The starting design is a nanobody directed at a bacterial AlpA family phage regulatory protein. Every structure and outcome here comes from a predictive model, and none from a binding experiment.

Target sequence: MAKGTASSAAGTIPDALKNFDQLPSSGFVRQPIVESLYSISGATVWRWSKTGRIPKPTKLSAGITAWNVGELRQSLAAQ

Starting nanobody: EVQLVESGGGLVQAGGSLRLSCVASGISSISKYMAWYRQPPGNERDWVATIIGRRTYYADSVKGRFTVSRDNAKNTLYLQMNSLEPEDTATYYCWDGLKQIWGQGTLVTVSS

The two are predicted to dock like this:
Amino acid sequence: MAKGTASSAAGTIPDALKNFDQLPSSGFVRQPIVESLYSISGATVWRWSKTGRIPKPTKLSAGITAWNVGELRQSLAAQ
Amino acid sequence: EVQLVESGGGLVQAGGSLRLSCVASGISSISKYMAWYRQPPGNERDWVATIIGRRTYYADSVKGRFTVSRDNAKNTLYLQMNSLEPEDTATYYCWDGLKQIWGQGTLVTVSS
Repeated sequence: MAKGTASSAAGTIPDALKNFDQLPSSGFVRQPIVESLYSISGATVWRWSKTGRIPKPTKLSAGITAWNVGELRQSLAAQ
Repeated sequence: EVQLVESGGGLVQAGGSLRLSCVASGISSISKYMAWYRQPPGNERDWVATIIGRRTYYADSVKGRFTVSRDNAKNTLYLQMNSLEPEDTATYYCWDGLKQIWGQGTLVTVSS
């Protein structure tokens, strides 16, 4: 990782956001996108998911955990 | 139903400035997750800037020249555009990322 690219907890925040805007509400995103949307660490994503401060994730298959796009949109707007 | 209404577009010379506004109609508020997009003549709609809460993000082509902001008292989203270039000519659209609704657009024409 080049040293300048870590500046965005999601080194791809602009791409993450424009891609997120285009996702269907029934879609899912993995942890790095959630980190970018809320500007938080991975540890905080899990803590806030457990406490309900952000939506709880869905286990899509063995080893794959993701967050629903529509629920994230509602969470961000309700803030 | 909520509608987004942009204003502030017009004709401006290169190097000039404009400020665009976007308001939500009715009793609804704009969401914490808002963005500006633009559609140059004959082209697809391009992302310009996003604001989530107090955090802002910009496309590389506008970084340092454009500023997105929100005035909660007026329930209004702004896009301040400085150092305008002919390539900034486009219809600018307000987008509410939660409701996934577009405004009707405001035309910005930058002449050389």

Residues are numbered sequentially along each chain, without an antibody numbering scheme. The nanobody sits on a largely helical surface. Its Y33 (CDR1) and framework Y37 hydrogen-bond to target D21, with W95 (CDR3) alongside, and Y33 also touches target F20 and L76. Binder W47, T50 and Y57 cover target I13, P14, L17 and K18, while binder K32, I52, L98 and Q100 reach the stretch from target R73 to Q79. Each variant is compared with the parent sequence, the best design up to that point.

## I52V

I52V, in CDR2, is predicted to impair binding. The isoleucine rests against target L76, and valine is one methylene shorter. A looser hydrophobic fit is plausible, but the model cannot place this variant reliably, so its contacts are unknown.

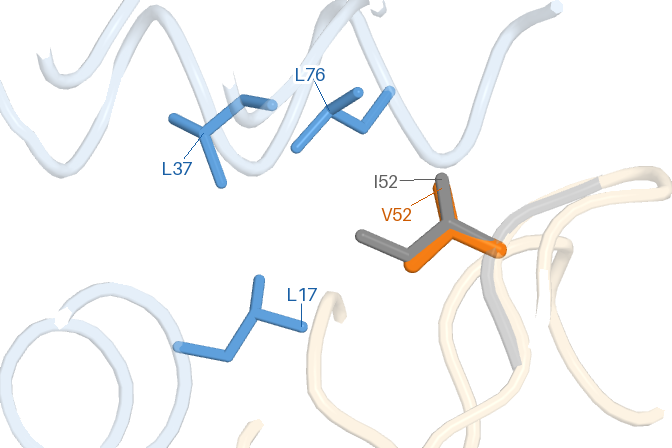
I52V overlaid on the parent's pose near target L17, L37 and L76, with the old side chain gray, the new one orange and target residues blue. The close-ups each come from a single predicted structure, whose polar contacts are dashed; the description keeps to bonds found in a majority of the models.

## Y33L

Y33L, in CDR1, underperforms in silico. The tyrosine lies against target F20, D21 and L76 and hydrogen-bonds to D21. Leucine keeps the hydrophobic character but lacks the ring and hydroxyl, which may be why no convincing complex emerges.

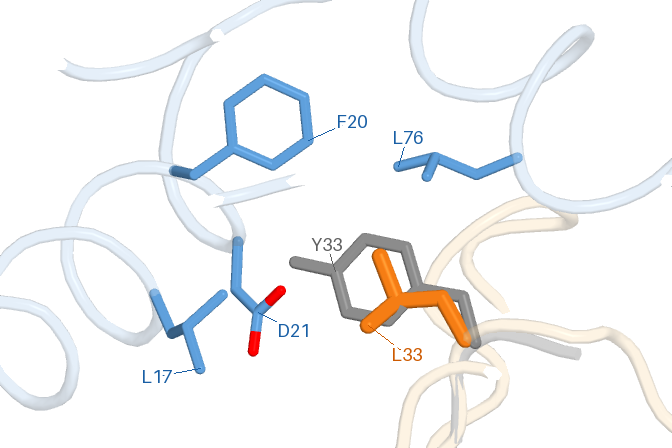
Y33L overlaid on the parent's pose, with target L17, F20, D21 and L76.

## Q100R

Q100R, in CDR3, is expected to enhance affinity. Glutamine hydrogen-bonds to target S25 and R73. Arginine still leans on R73 but bonds instead to the backbone of target D21 and L23. Its long, donor-rich side chain suits backbone carbonyls, apparently enough to offset the nearby positive charge of R73. Elsewhere, binder K32 gains a hydrogen bond to target Q79, and binder Y33 trades target L76 for L37. R100 is carried forward.

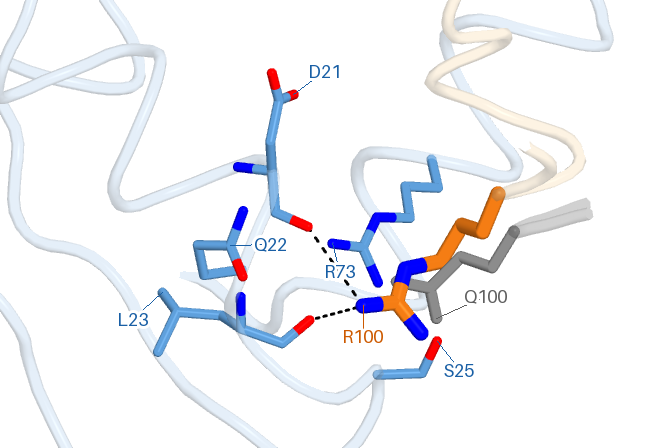
Q100R with target D21, Q22, L23, S25 and R73.

## Y33S and A59F

Pairing Y33S with A59F is predicted to be severely damaging, and the binding geometry becomes uncertain. Serine is probably too short to replace the tyrosine's contacts with target F20, D21 and L37. Phenylalanine adds bulk in CDR2, where alanine has no consistent target contact. Either swap could contribute.

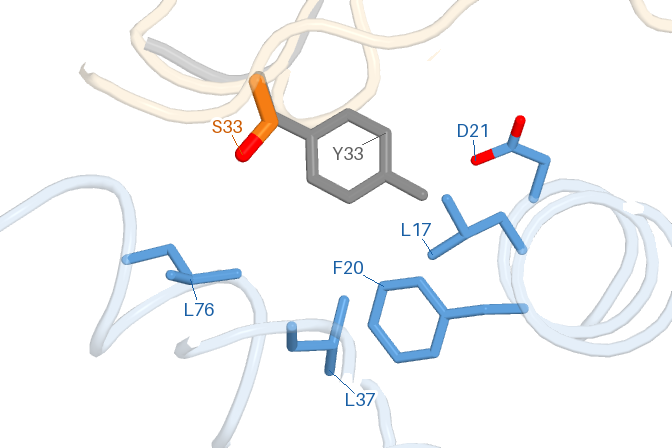
Y33S overlaid on the parent's pose, with target L17, F20, D21, L37 and L76.

## K32G

K32G, in CDR1, is predicted to be advantageous. The lysine touches target L76 and hydrogen-bonds to Q79, whereas glycine forms a backbone-to-backbone hydrogen bond with target A77. Removing the side chain seems to let the loop settle closer to this helix end. Binder Y33 now reaches target L76 and A77, and binder W47 reaches L17, although contacts with target L37 and S39 are lost. G32 joins R100 in the parent sequence.

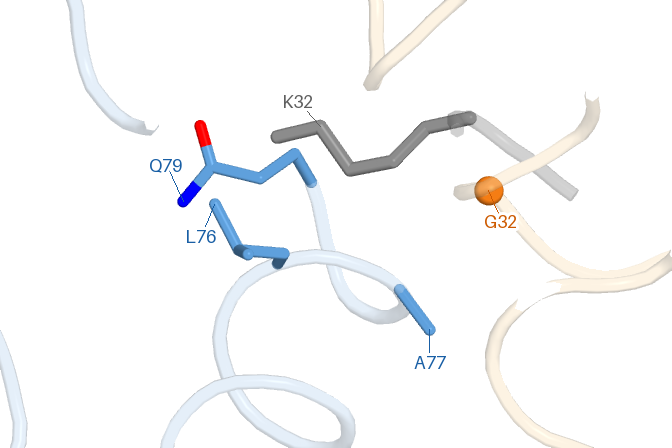
K32G with target L76, A77 and Q79.

## G32V and Y33V

With G32V and Y33V together, the nanobody is far less likely to bind, by the model, which finds no dependable placement for it. A branched valine may obstruct the backbone approach to target A77, while the other valine can supply neither the tyrosine's broad contact nor its hydrogen bond to target D21. The effects cannot be separated.

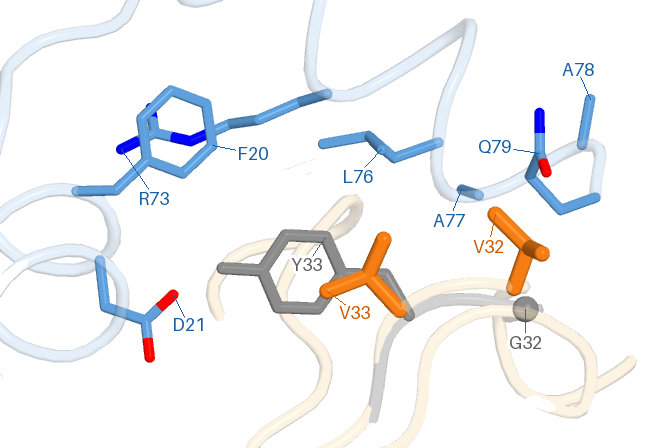
G32V and Y33V overlaid on the parent's pose, with target F20, D21, R73 and L76 to Q79.

## L98E

L98E, in CDR3, is predicted to be tolerated, with no clear gain. Leucine lies across target R73, Q74 and A77. Glutamate keeps the contacts with Q74 and A77 but forms no salt bridge to R73, suggesting a site that accepts charge without rewarding it. The parent sequence keeps leucine.

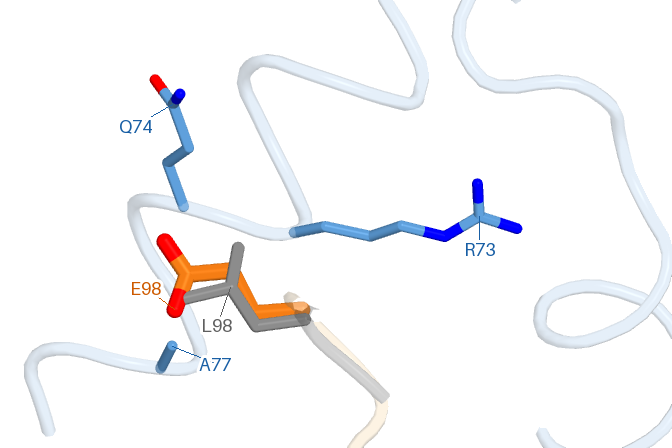
L98E with target R73, Q74 and A77.

## S31W

S31W, in CDR1, is expected to reduce affinity sharply. Serine only grazes target A77, and tryptophan finds no lasting contact. The backbone bond between binder G32 and A77 disappears, as do the contacts of binder W47 with target L17 and binder R55 with target Y38. The large ring probably displaces the loop.

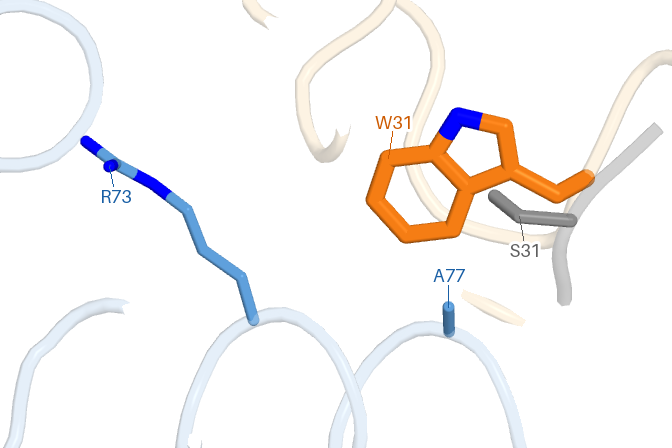
S31W with target R73 and A77.

## S31P

S31P performs about as well as the parent sequence in silico. Proline's compact ring sits more firmly against target A77 than serine does. However, binder Y33 loses its close packing with target D21, and binder R100 loses its bond to that residue's backbone. These changes may cancel, and the variant is not kept.

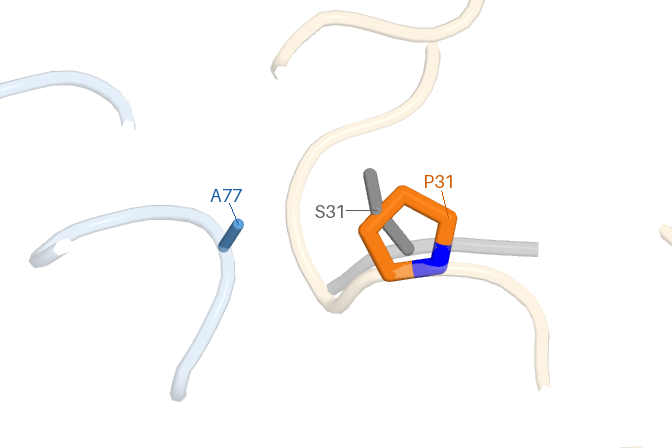
S31P with target A77.

## G97N

G97N, in CDR3, is predicted to impair binding. Glycine has only marginal contact with target R73, while asparagine rests on it and hydrogen-bonds to both R73 and target D21. Yet binder Y33 loses its hydrogen bond and packing with D21, and binder W47 leaves target L17. In this setting, the new bonds appear to come at the expense of more valuable contacts.

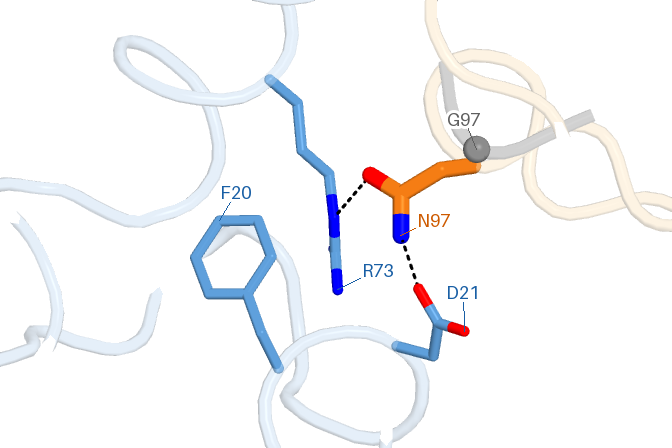
G97N with target F20, D21 and R73.

## L98F and R100S

The combination of L98F and R100S underperforms badly in silico and yields no trustworthy complex. Serine lacks the arginine's reach to the backbone of target D21 and L23, and phenylalanine may fit poorly in the leucine's place over target R73, Q74 and A77. Neither CDR3 swap is tested alone.

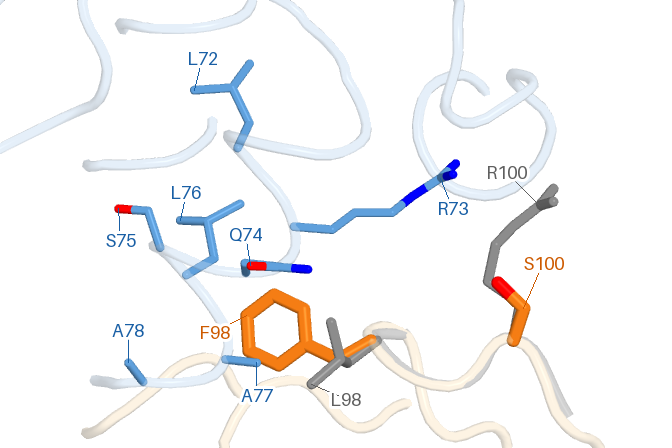
L98F and R100S overlaid on the parent's pose, with target L72 to A78.

## G53Q and G97E

G53Q with G97E is predicted to be highly damaging. Binder G53 (CDR2) skims target Q79, as binder G97 does target R73, and the variant's position on the target is unresolved. Longer side chains could crowd either site or strain the loops, and the glutamate may also be repelled by target D21.

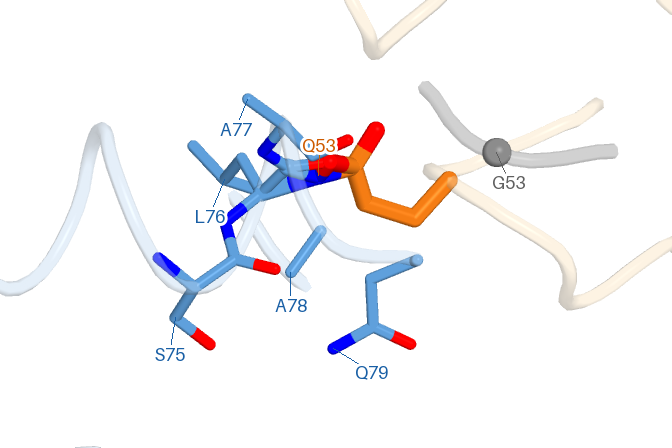
G53Q with target S75 to Q79.

## R55T and L98I

Together, R55T and L98I are expected to reduce affinity greatly. In CDR2, the arginine lies against target Y38 and hydrogen-bonds to Q79 and the backbone of target L37, whereas the shorter threonine holds no regular contact. Isoleucine keeps target R73 and A77 but loses Q74, and binder G32 and Y33 both give up their contacts with A77. Losing the arginine is a plausible cause, though the pair does not isolate it.

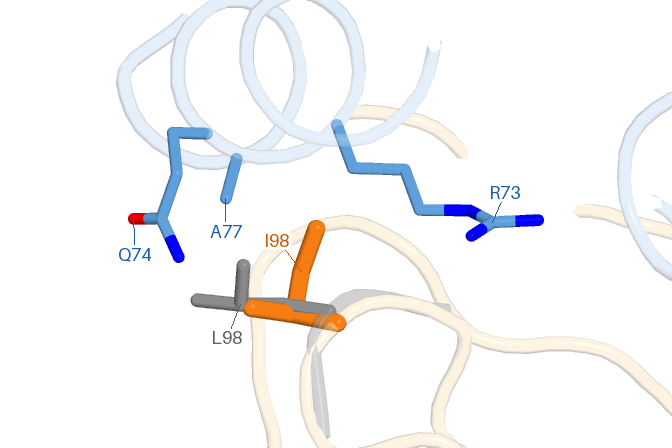
L98I with target R73, Q74 and A77.

## I52V and Y58F

Combining I52V with Y58F makes binding less likely, by the model. Valine still meets target L76, and phenylalanine brushes target P14 just as tyrosine does. The losses lie elsewhere, including the bonds from binder G32 to target A77 and from binder R55 to target L37. Local contacts do not explain this, though the outcome agrees with the earlier I52V variant.

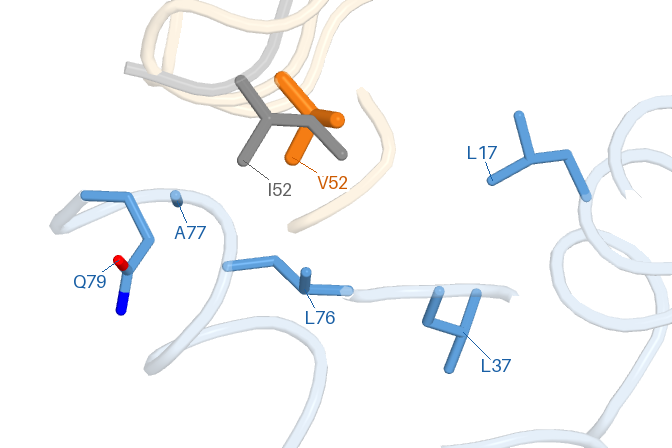
I52V with target L17, L37, L76, A77 and Q79.

## G32N

G32N is predicted to be damaging. Asparagine touches target A77 and hydrogen-bonds to the backbone of A77 and Q79, replacing the glycine's main-chain bond. Meanwhile binder Y33 loses A77, and binder R55 loses its bonds to target L37 and Q79. Even a side chain with partners of its own seems to disturb its neighbors here.

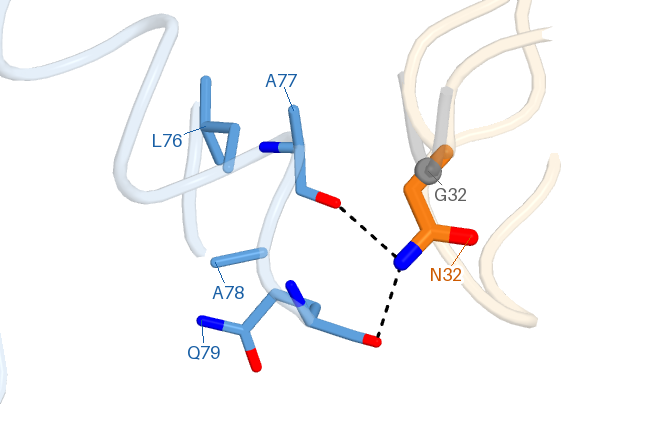
G32N with target L76, A77, A78 and Q79.

## G53W and G97F

G53W together with G97F is predicted to impair binding severely, leaving the model unsure where the nanobody sits. Both glycines lie at the edge of contact, near target Q79 and R73 respectively. There may be too little room for an aromatic ring at one site or both.

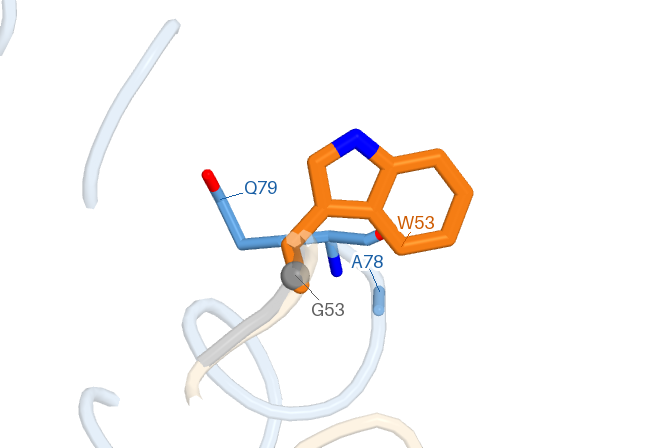
G53W overlaid on the parent's pose, with target A78 and Q79.

## S31P and G97N

S31P combined with G97N outperforms the parent sequence in silico, although proline alone is neutral and asparagine alone is unfavorable. Where serine and glycine make only glancing contacts, proline rests on target A77, and asparagine lies against target F20 and R73 and hydrogen-bonds to D21. This time binder Y33 keeps its own bond to D21, and it gains target L17 while losing A77. Binder I52 shifts from target L76 to Q79. Proline may hold CDR1 in a shape that lets the tyrosine and asparagine share D21. Both swaps are kept.

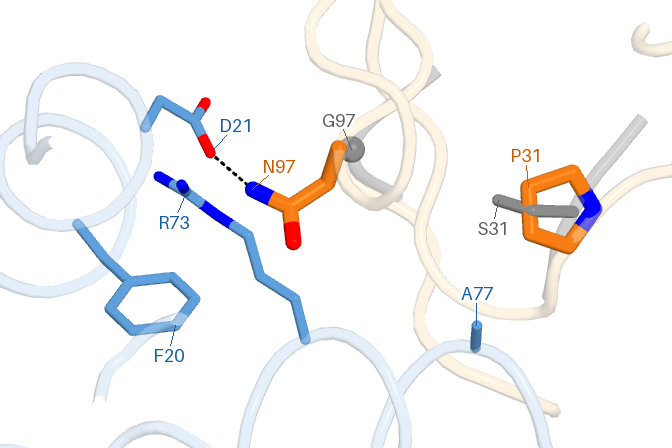
G97N and S31P with target F20, D21, R73 and A77.

## The final design

The best design overall carries S31P, K32G, G97N and Q100R. It is predicted to bind far better than the starting nanobody, with a confidently modelled interface.

Final nanobody: EVQLVESGGGLVQAGGSLRLSCVASGISSIPGYMAWYRQPPGNERDWVATIIGRRTYYADSVKGRFTVSRDNAKNTLYLQMNSLEPEDTATYYCWDNLKRIWGQGTLVTVSS

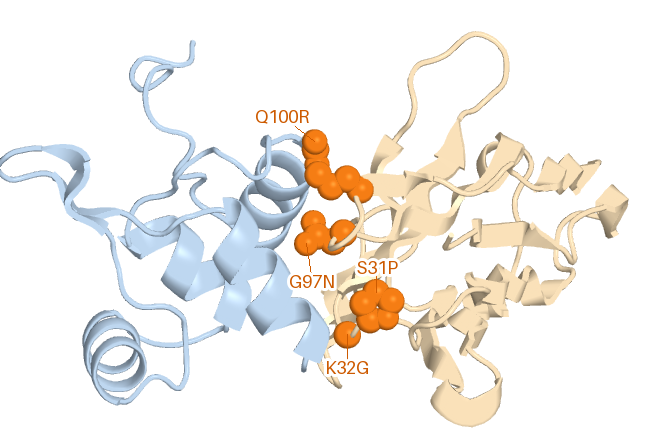
The whole final complex, with the target pale blue, the binder pale orange and side chains that differ from the start as orange spheres.

## What this target wants

The predictions favor an interface centered on target D21, which receives hydrogen bonds from binder Y33, Y37, W95 and N97. Binder position 33 appears to need tyrosine, whose ring also covers target L17, F20 and L76. Binder W47, T50 and Y57 supply nonpolar surface for target I13, P14, L17 and K18, though they are never varied.

Near target A77, the model prefers glycine at binder position 32 and a compact residue at 31. Asparagine at 97 is favored only with proline at 31, so the two belong together. Arginine at binder position 100 suits the target backbone around L23, and binder R55 appears worth keeping for the surface from target L37 to S39. Isoleucine fares better than valine at binder position 52, while 98 accepts leucine or glutamate.

The predictions argue against shrinking binder Y33, restoring a side chain at 32 or placing tryptophan at 31. They also discourage long or bulky residues at 53 and 97, though that evidence comes only from paired swaps. Added hydrogen bonds look unhelpful when they cost the established contacts around target D21 and A77.